Engineer: The target is a SprT-like domain-containing protein from Paenibacillaceae, possibly just one domain of it. The site is mostly helical, with adjoining loops.

Target sequence: MGREVIALKKTELLAEQSRLLALANELARKHWGVEYTGTLTLTNRYWRRRWAMYRYLRNGEPIQDIYMSGPTNGERPEEDVIGSLLHELVHWRLHTLGLPASDIDREFIAECLRVGAPISGAGAAQKAYERYLQAEKEVA

Starting antibody Fv: VH: QVQLQESGPGLVKPSQTLSLTCSFSGFSLSTAFVFLGWIRQPSGKGLEWLAHIWWNDRKYYNPSLKSRLTISKDTSKNQVSLKITSVTAADTAVYFCAHKTRSNPGKDYWGQGTLVTVSS VL: DIQMTQSTSSLSASVGDRVTITCRASQSILYVLNWYQQKPGKAVKLLIYYASNLASGVPSRFSGSGSGTDYTLTISSLQQEDFATYFCQQSLYNPLTFGQGTKLEIK

Co-folded model of the target and the binder:
């Protein structure tokens, strides 16, 4: 809507980051029986068209980081924030298992559906989702 | 120390507008992820969430009452107000305000509540 | 709207008993569930958040569990001060919704 987006103080950003990391651990324990092994980083930049991402490389070195925007999350209801978090946790889980973990991979789509994580709205991911649904019908 | 105190009219006639004010101290509605909400409880019954307002002025209303509710804040006075239009006997309840910060989910704070009776 | 159902409205117990209070959501709430304690004349008190985490200052005899749609609050050894009404509340979806409450009474 036509609302102003409010930049966060550093302490506010870190408190929300700590909350989301704790929740990531809770979700990982409940869905997979393991702790989340990565970091969670909030940027203070507002994102219009992006909700979250999982980062697995930095300067050619492996990392495990869920990256979100504090100001963008401040404009979103809790179900959307947690949905995005769970979606990135599926990336983390499959990637650490050495399984196909991109938004278009069958294994990723299946795991998102299993844990109740949203599927990306991007066109390629939606096409992959349609293919997944068609393939499930043929096996039935 | 966080404190919240509800104030209201005590008695309201049917069809009138009920106005409630939550006065608070020990926190700021300008702090990110802070919100304050209104909850009511008819005598001997359960709790019903009515509305809440966030630090960034986002507002959420119970859809079953949405057309009758207005929530607003006055950050300079440390107050949040709720109005309920066209009241009936079904609006008789104890009204609570409550404060929570989403980034610290293990703490929230409630006022003691204020009784509002709708009667002719 | 997510309906929260506490099927037991009243429950009698003695000091020292283990007590379990149940709560069911009409659809999955992804563990985003609070338990509250209400006593007459006192402010409502948060006990459990995210289904299983103790709120600050809450005694360890309180615990929460559950997943998906089914959640429980357990008091492992009931104390005199625990006689109160207990509400579950989901905070994942708007409107935020409460269970009807379970009143815990002394036997």
């Amino acid at each position: 809507m036509g609302r102003e987006v409010i930049a966060l103080k550093k302490t506010e950003l870190l408190a929300e980051q700590s909350r989301l990391l704790a929740l990531a651990n809770e979700l990982a324990r409940k869905h997979w029986g393991v702790e989340y092994t990565g970091t969670l980083t909030l940027t203070n930049r507002y994102w219009r068209r992006r909700w979250a991402m999982y980062r697995y490389l930095r300067n050619g070195e492996p990392i495990q980081d869920i990256y979100m925007s504090g100001p963008t999350n401040g404009e979103r209801p809790e179900e959307d924030v947690i949905g995005s978090l769970l979606h990135e946790l599926v990336h983390w889980r499959l990637h650490t298992l050495g399984l196909p973990a991109s938004d278009i991979d069958r294994e990723f789509i299946a795991e998102c559906l299993r844990v109740g994580a949203p599927i990306s709205g991007a066109g390629a991911a939606q096409k992959a989702y349609e293919r997944y649904l068609q393939a499930e019908k043929e096996v039935a | 120390q966080v404190q919240l105190q509800e104030s209201g009219p005590g008695l309201v006639k049917p069809s009138q507008t009920l106005s409630l004010t939550c006065s608070f101290s020990g926190f700021s509605l300008s702090t990110a992820f802070v919100f304050l909400g209104w909850i009511r409880q008819p005598s001997g019954k359960g709790l019903e969430w009515l509305a809440h307002i966030w630090w960034n002025d986002r507002k959420y209303y119970n859809p079953s009452l949405k057309s009758r509710l207005t929530i607003s804040k006055d950050t300079s006075k440390n107050q949040v107000s709720l109005k309920i239009t066209s009241v009936t006997a079904a609006d008789t309840a104890v009204y609570f305000c409550a404060h929570k910060t989403r980034s610290n989910p293990g703490k929230d704070y409630w006022g003691q509540g204020t009784l509002v009776t709708v009667s002719s | 709207d997510i309906q929260m159902t506490q099927s037991t409205s009243s429950l009698s117990a003695s000091v020292g008993d283990r007590v379990t209070i149940t709560c069911r959501a009409s659809q999955s709430i992804l563990y985003v569930l609070n338990w509250y304690q209400q006593k007459p004349g006192k402010a409502v008190k948060l006990l459990i958040y995210y289904a299983s985490n103790l709120a600050s200052g809450v005694p360890s005899r309180f615990s929460g569990s559950g997943s998906g749609t089914d959640y429980t609050l357990t008091i492992s050894s009931l104390q005199q001060e625990d006689f109160a009404t207990y509400f579950c509340q989901q905070s994942l979806y708007n409107p935020l919704t409460f269970g009807q409450g379970t009143k815990l009474e002394i036997k």

Analyst: All structures and shifts in binding here are computed, with no measurement to confirm them. HC and LC mark the antibody's heavy and light chains, each numbered sequentially; unprefixed residues are the target's.

Engineer: The first trial is HC Arg58Tyr + LC Tyr31Leu + LC Tyr50Phe. The arginine salt-bridges Glu75, LC Tyr31 meets Leu27, Lys30 and His31, and LC Tyr50 hydrogen-bonds Arg19. The effect on binding?

Analyst: Predicted to impair it greatly, with no reliable complex. Losing two polar anchors may explain it.

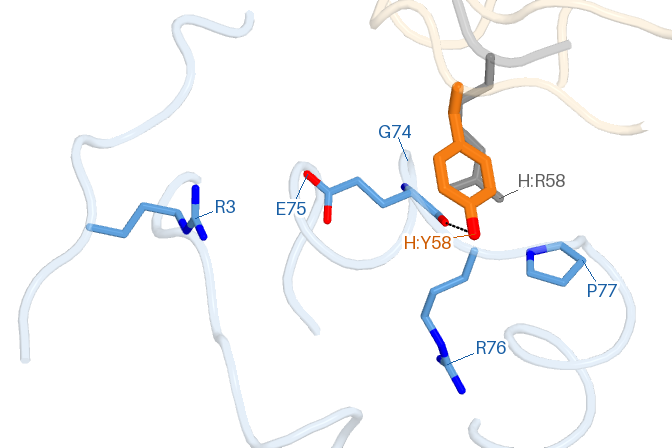
HC Arg58Tyr near Arg3 and Glu75, with the old side chain gray, the new orange and target residues blue. Here and below, any dashes link polar atoms that lie close in one sampled model; only those that persist from model to model count as bonds in the text.

Engineer: HC Ala32 binds Glu12 through its backbone, and HC Ser103 rests against Ala15 and Glu16. Does HC Ala32Lys + HC Ser103Glu give better affinity than the incumbent, our best so far?

Analyst: No, far poorer predicted affinity, and no dependable pose. Glutamate may repel Glu16, or lysine may not fit.

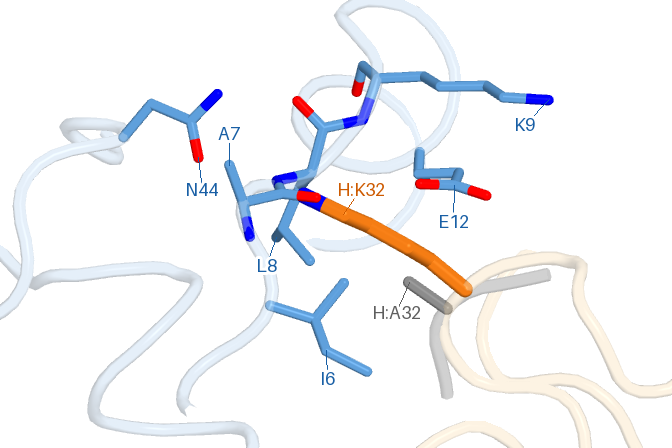
HC Ala32Lys, overlaid on the earlier pose, near Leu8 and Glu12.

Engineer: In HC Phe35Gly + HC Asn104His + LC Tyr93Phe, only the tyrosine has a steady partner, Glu79. Does binding go down?

Analyst: No, predicted binding rises, making this the incumbent. LC Phe93 keeps Glu79, HC His104 grazes Ala15, and HC Gly35 has no steady contact. These contacts don't explain the gain.

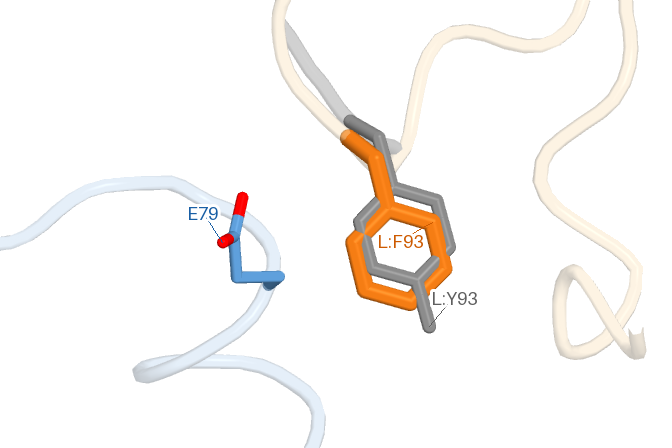
LC Tyr93Phe beside Glu79.

Engineer: HC Arg102 salt-bridges Glu78 and hydrogen-bonds Arg19, Asn73 and Arg76. LC Tyr31 meets Lys30, and LC Leu92 meets Glu78, Glu79 and Ile82. What about HC Arg102Pro + LC Tyr31Phe + LC Leu92Asn?

Analyst: Modelled binding suffers badly, with no credible placement. Proline cannot reproduce arginine's network, a likely contributor.

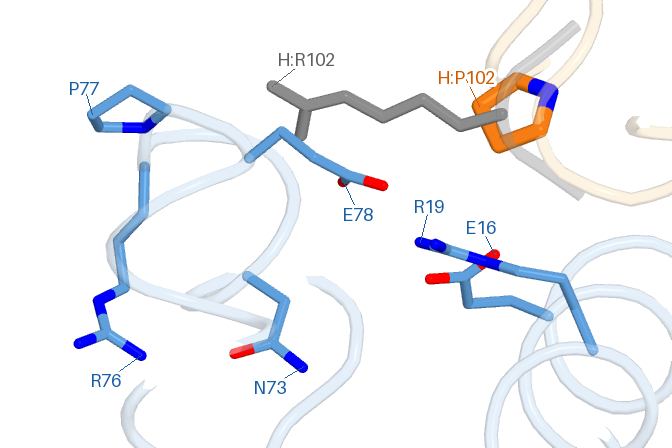
HC Arg102Pro, overlaid on the earlier pose, near Arg19, Asn73 and Glu78.

Engineer: HC Arg102Leu + HC Ser103Ala + LC Ser52Glu replaces that arginine, the serine against Glu16, and a serine grazing Glu26 and Lys30. Better affinity?

Analyst: No, much poorer in the prediction, and the pose is uncertain. Leucine cannot pair with Glu78, which may matter.

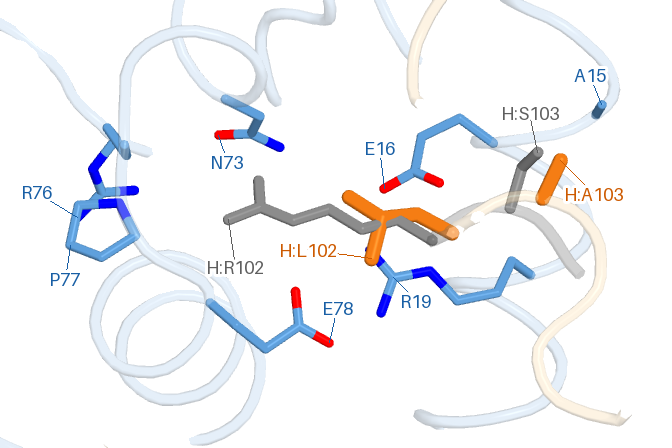
HC Arg102Leu + HC Ser103Ala, overlaid on the earlier pose, near Ala15, Glu16 and Glu78.

Engineer: HC Arg58Tyr + LC Tyr31Met + LC Phe93Tyr changes residues touching Glu75, the Lys30 patch and Glu79, respectively. Does binding fall?

Analyst: Yes, it is predicted to fall. Methionine meets Glu26, Leu27 and Lys30, and LC Tyr93 keeps Glu79. HC Tyr58 hydrogen-bonds Glu75, but the salt bridge and HC Asn56's bond to that glutamate disappear, plausibly causing the decline.

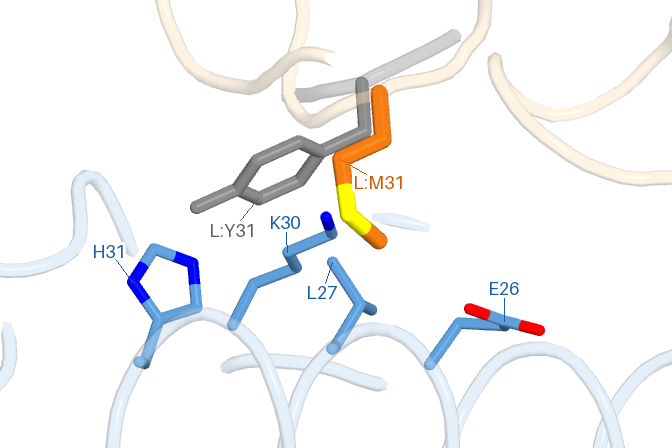
LC Tyr31Met among Glu26, Leu27, Lys30 and His31.

Engineer: HC His104 grazes Ala15, and LC Leu30 rests on Leu86. What does HC His104Glu + LC Leu30Ile do to binding?

Analyst: It sharply impairs predicted binding. Glutamate only brushes Arg19, while isoleucine skims Leu27, Leu86 and Gly116. Looser hydrophobic packing may contribute.

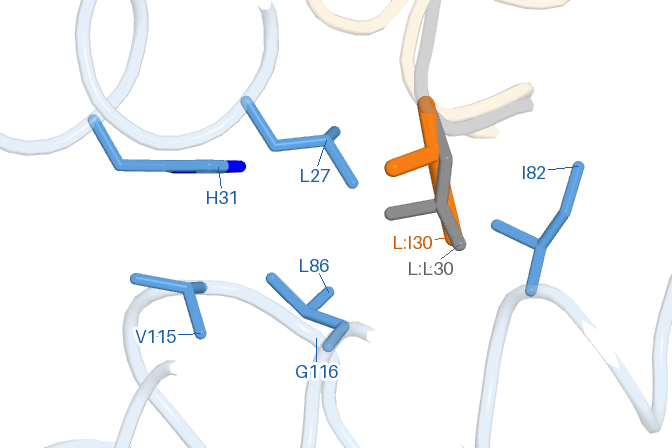
LC Leu30Ile near Leu27, Leu86 and Gly116.

Engineer: HC Trp55 lies against Gly74, and LC Tyr31 against Leu27, Lys30 and His31. Does HC Trp55Tyr + LC Tyr31Val beat the incumbent's affinity?

Analyst: Yes, predicted affinity is better, and both mutations carry forward. HC Tyr55 meets Ile6, while LC Val31 and LC Ser67 touch Lys30. Smaller side chains may seat better, though neither mutation is isolated.

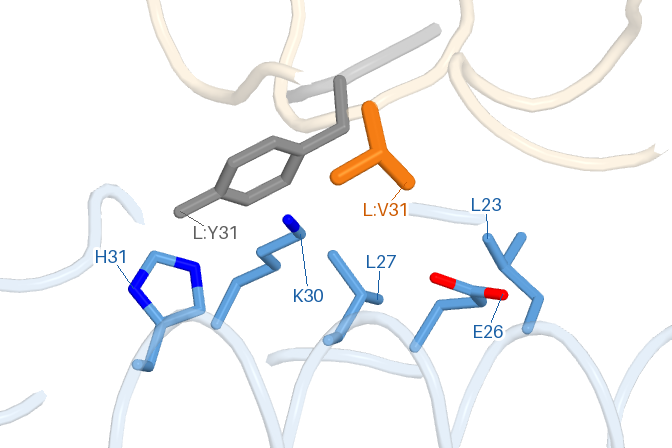
LC Tyr31Val near Leu27, Lys30 and His31.

Engineer: HC Asp57 grazes Arg3, HC Arg58 pairs with Glu75, and LC Leu30 contacts Leu27 and Leu86. After HC Asp57Glu + HC Arg58Tyr + LC Leu30Tyr, does binding drop?

Analyst: Yes, steeply in the model. HC Glu57 has no steady partner, HC Tyr58 touches Glu75 without a salt bridge, and LC Tyr30 keeps only Leu27. Hydrogen bonds to Glu75 and Glu79 also vanish, suggesting both chains lose grip.

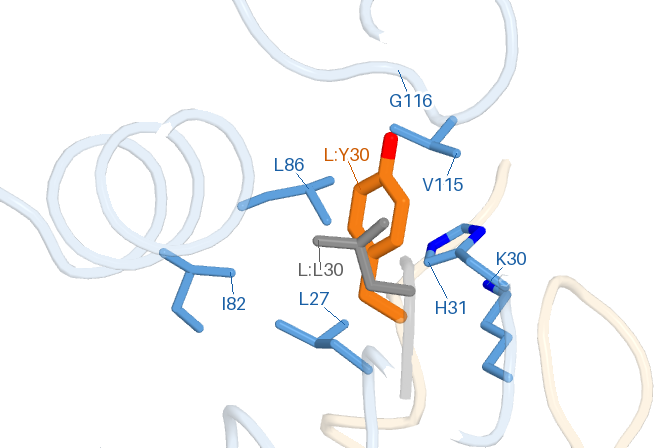
LC Leu30Tyr near Leu27 and Leu86.

Engineer: HC Phe33 sits against Leu8 and Glu16, and LC Leu30 against Leu27 and Leu86. How does binding fare with HC Phe33Tyr + LC Leu30Ile?

Analyst: It is expected to weaken. Tyrosine keeps both contacts and hydrogen-bonds the Gly70 backbone, but isoleucine loses Leu86. Lost packing may outweigh the added bond.

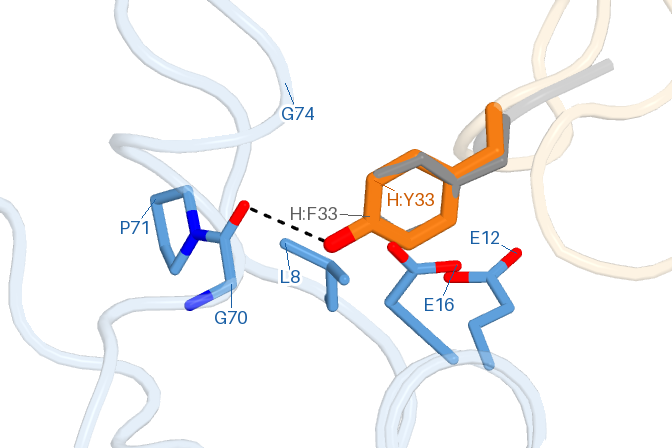
HC Phe33Tyr near Leu8, Glu16 and Gly70.

Engineer: HC Leu36 has no steady contact, HC Tyr55 meets Ile6, and LC Asn94 grazes Glu79. Does HC Leu36Val + HC Tyr55Trp + LC Asn94Asp improve affinity?

Analyst: No, computed affinity is poorer. Valine finds no partner, tryptophan trades Ile6 for Gly74, and HC Tyr60 loses Pro77. That rearrangement, or aspartate's charge brushing Glu79, could be responsible.

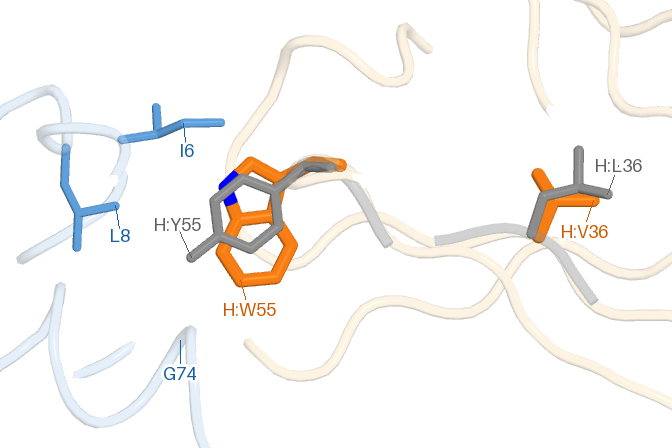
HC Tyr55Trp + HC Leu36Val, shown with Ile6, Leu8 and Gly74.

Engineer: HC Tyr60 leans on Pro77, and HC Pro105 on Arg19. Does binding decline after HC Tyr60Arg + HC Pro105Ser?

Analyst: Yes, the predicted decline is large. Arginine merely skims Pro77, serine has no steady contact, and LC Leu92 loses its Glu79 hydrogen bond. The original rings may help position the loops.

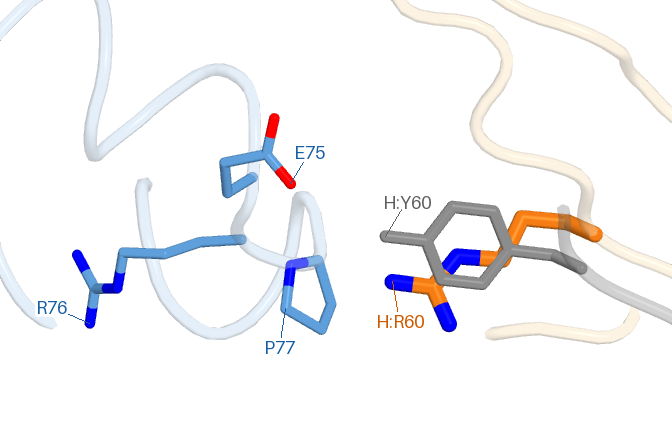
HC Tyr60Arg near Glu75, Arg76 and Pro77.

Engineer: HC Tyr55Leu + LC Val31Tyr changes the residues against Ile6 and Lys30. And binding?

Analyst: Severely impaired in the prediction, with no trustworthy pose. Earlier incumbents accommodate LC Tyr31, so losing the aromatic ring at HC position 55 is a plausible cause.

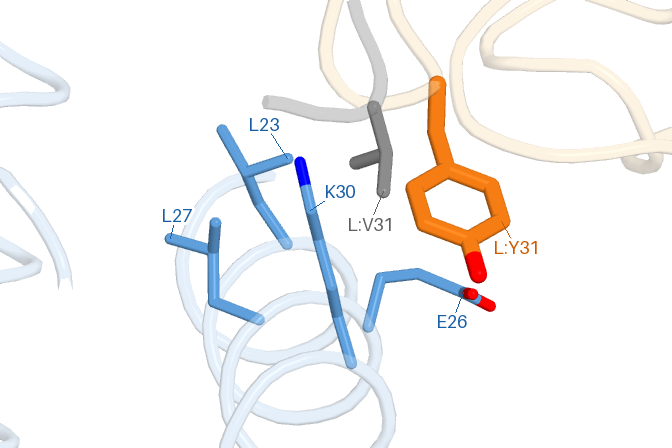
LC Val31Tyr near Glu26, Leu27 and Lys30.

Engineer: HC Ala32 touches Leu8 and Glu12, HC Tyr55 meets Ile6, and LC Val31 meets Lys30. Is affinity better with HC Ala32Ser + HC Tyr55Trp + LC Val31Tyr?

Analyst: No, modelled affinity is far poorer, without a reliable complex. This is the previous incumbent with only HC Ala32Ser added, suggesting that a hydroxyl fits poorly there.

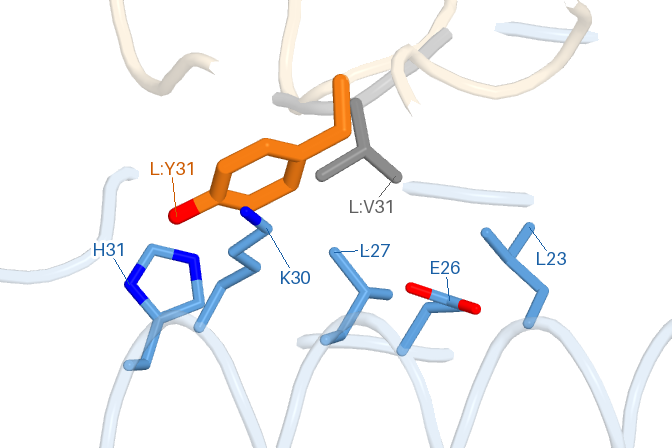
LC Val31Tyr near Leu27, Lys30 and His31.

Engineer: HC Phe33Tyr + HC Arg102Tyr alters the ring against Leu8 and Glu16 and the arginine paired with Glu78. Does binding go down?

Analyst: Yes, predicted binding plunges, and no clear pose emerges. HC Phe33Tyr retains a pose in its earlier trial, so suspicion falls on losing the arginine.

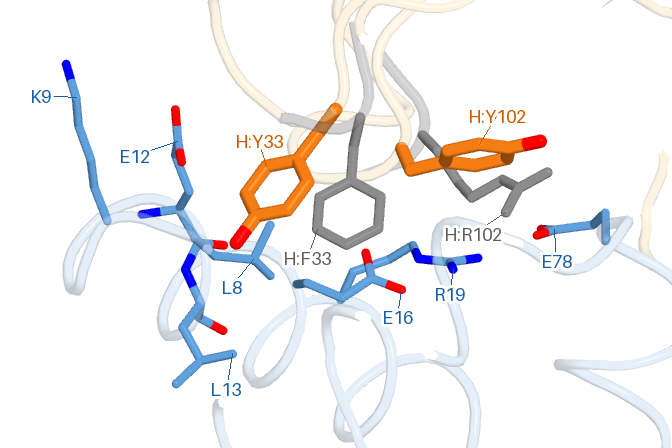
HC Arg102Tyr + HC Phe33Tyr, overlaid on the earlier pose, near Leu8, Glu16, Arg19 and Glu78.

Engineer: HC Ala32Ser + HC Ser103Arg + LC Phe93Tyr changes residues against Glu12, Glu16 and Glu79, respectively. The effect?

Analyst: A large predicted loss, with contacts unresolved. HC Ala32Ser is already suspect, and arginine may crowd the helix at Ala15.

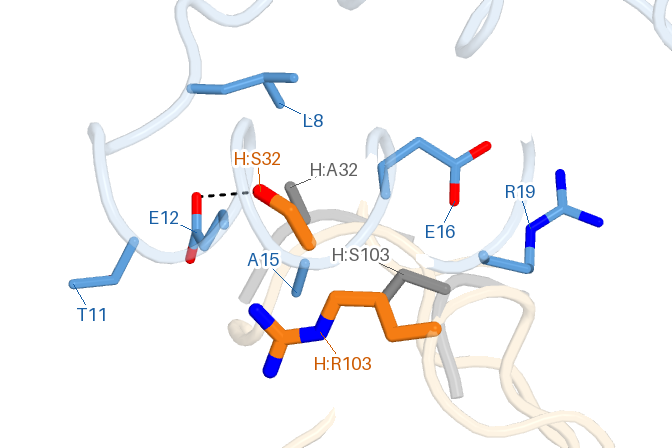
HC Ser103Arg + HC Ala32Ser near Leu8, Glu12, Ala15 and Glu16.

Engineer: Which design is best overall?

Analyst: The one carrying HC Phe35Gly + HC Trp55Tyr + HC Asn104His + LC Tyr31Val + LC Tyr93Phe. It has a confidently modelled interface and far better predicted binding than the start.

Final sequence: VH: QVQLQESGPGLVKPSQTLSLTCSFSGFSLSTAFVGLGWIRQPSGKGLEWLAHIWYNDRKYYNPSLKSRLTISKDTSKNQVSLKITSVTAADTAVYFCAHKTRSHPGKDYWGQGTLVTVSS VL: DIQMTQSTSSLSASVGDRVTITCRASQSILVVLNWYQQKPGKAVKLLIYYASNLASGVPSRFSGSGSGTDYTLTISSLQQEDFATYFCQQSLFNPLTFGQGTKLEIK

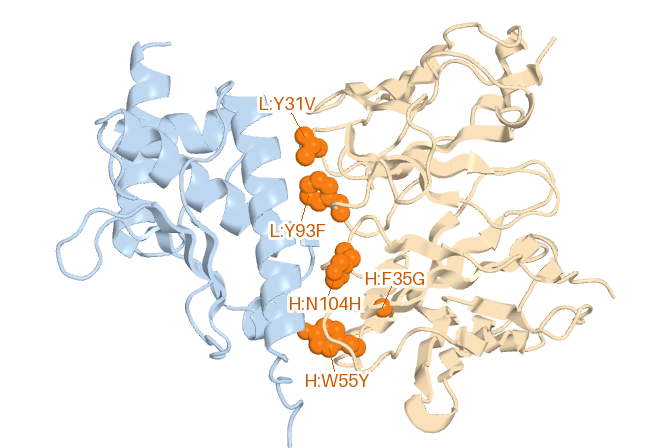
The final complex, with the target pale blue, the binder pale orange and mutated side chains as orange spheres.

Engineer: What does this target want from a binder?

Analyst: The predictions favor arginines at HC 58 and HC 102, pairing with Glu75 and Glu78, supported by hydrogen bonds from HC Asn56 to Glu75 and LC Tyr50 to Arg19. Around them, they favor hydrophobic and aromatic packing: HC Phe33 on Leu8, HC Tyr55 on Ile6, HC Tyr60 on Pro77, HC Pro105 on Arg19, LC Leu30 on Leu27 and Leu86, and LC Leu92 on Ile82. Small residues appear to suit the helix faces: HC Ala32, HC Ser103 and LC Val31.

They disfavor replacing either arginine, enlarging HC Ala32 or HC Ser103, and reshaping LC Leu30. Because the mutations come in groups, these preferences remain inferences.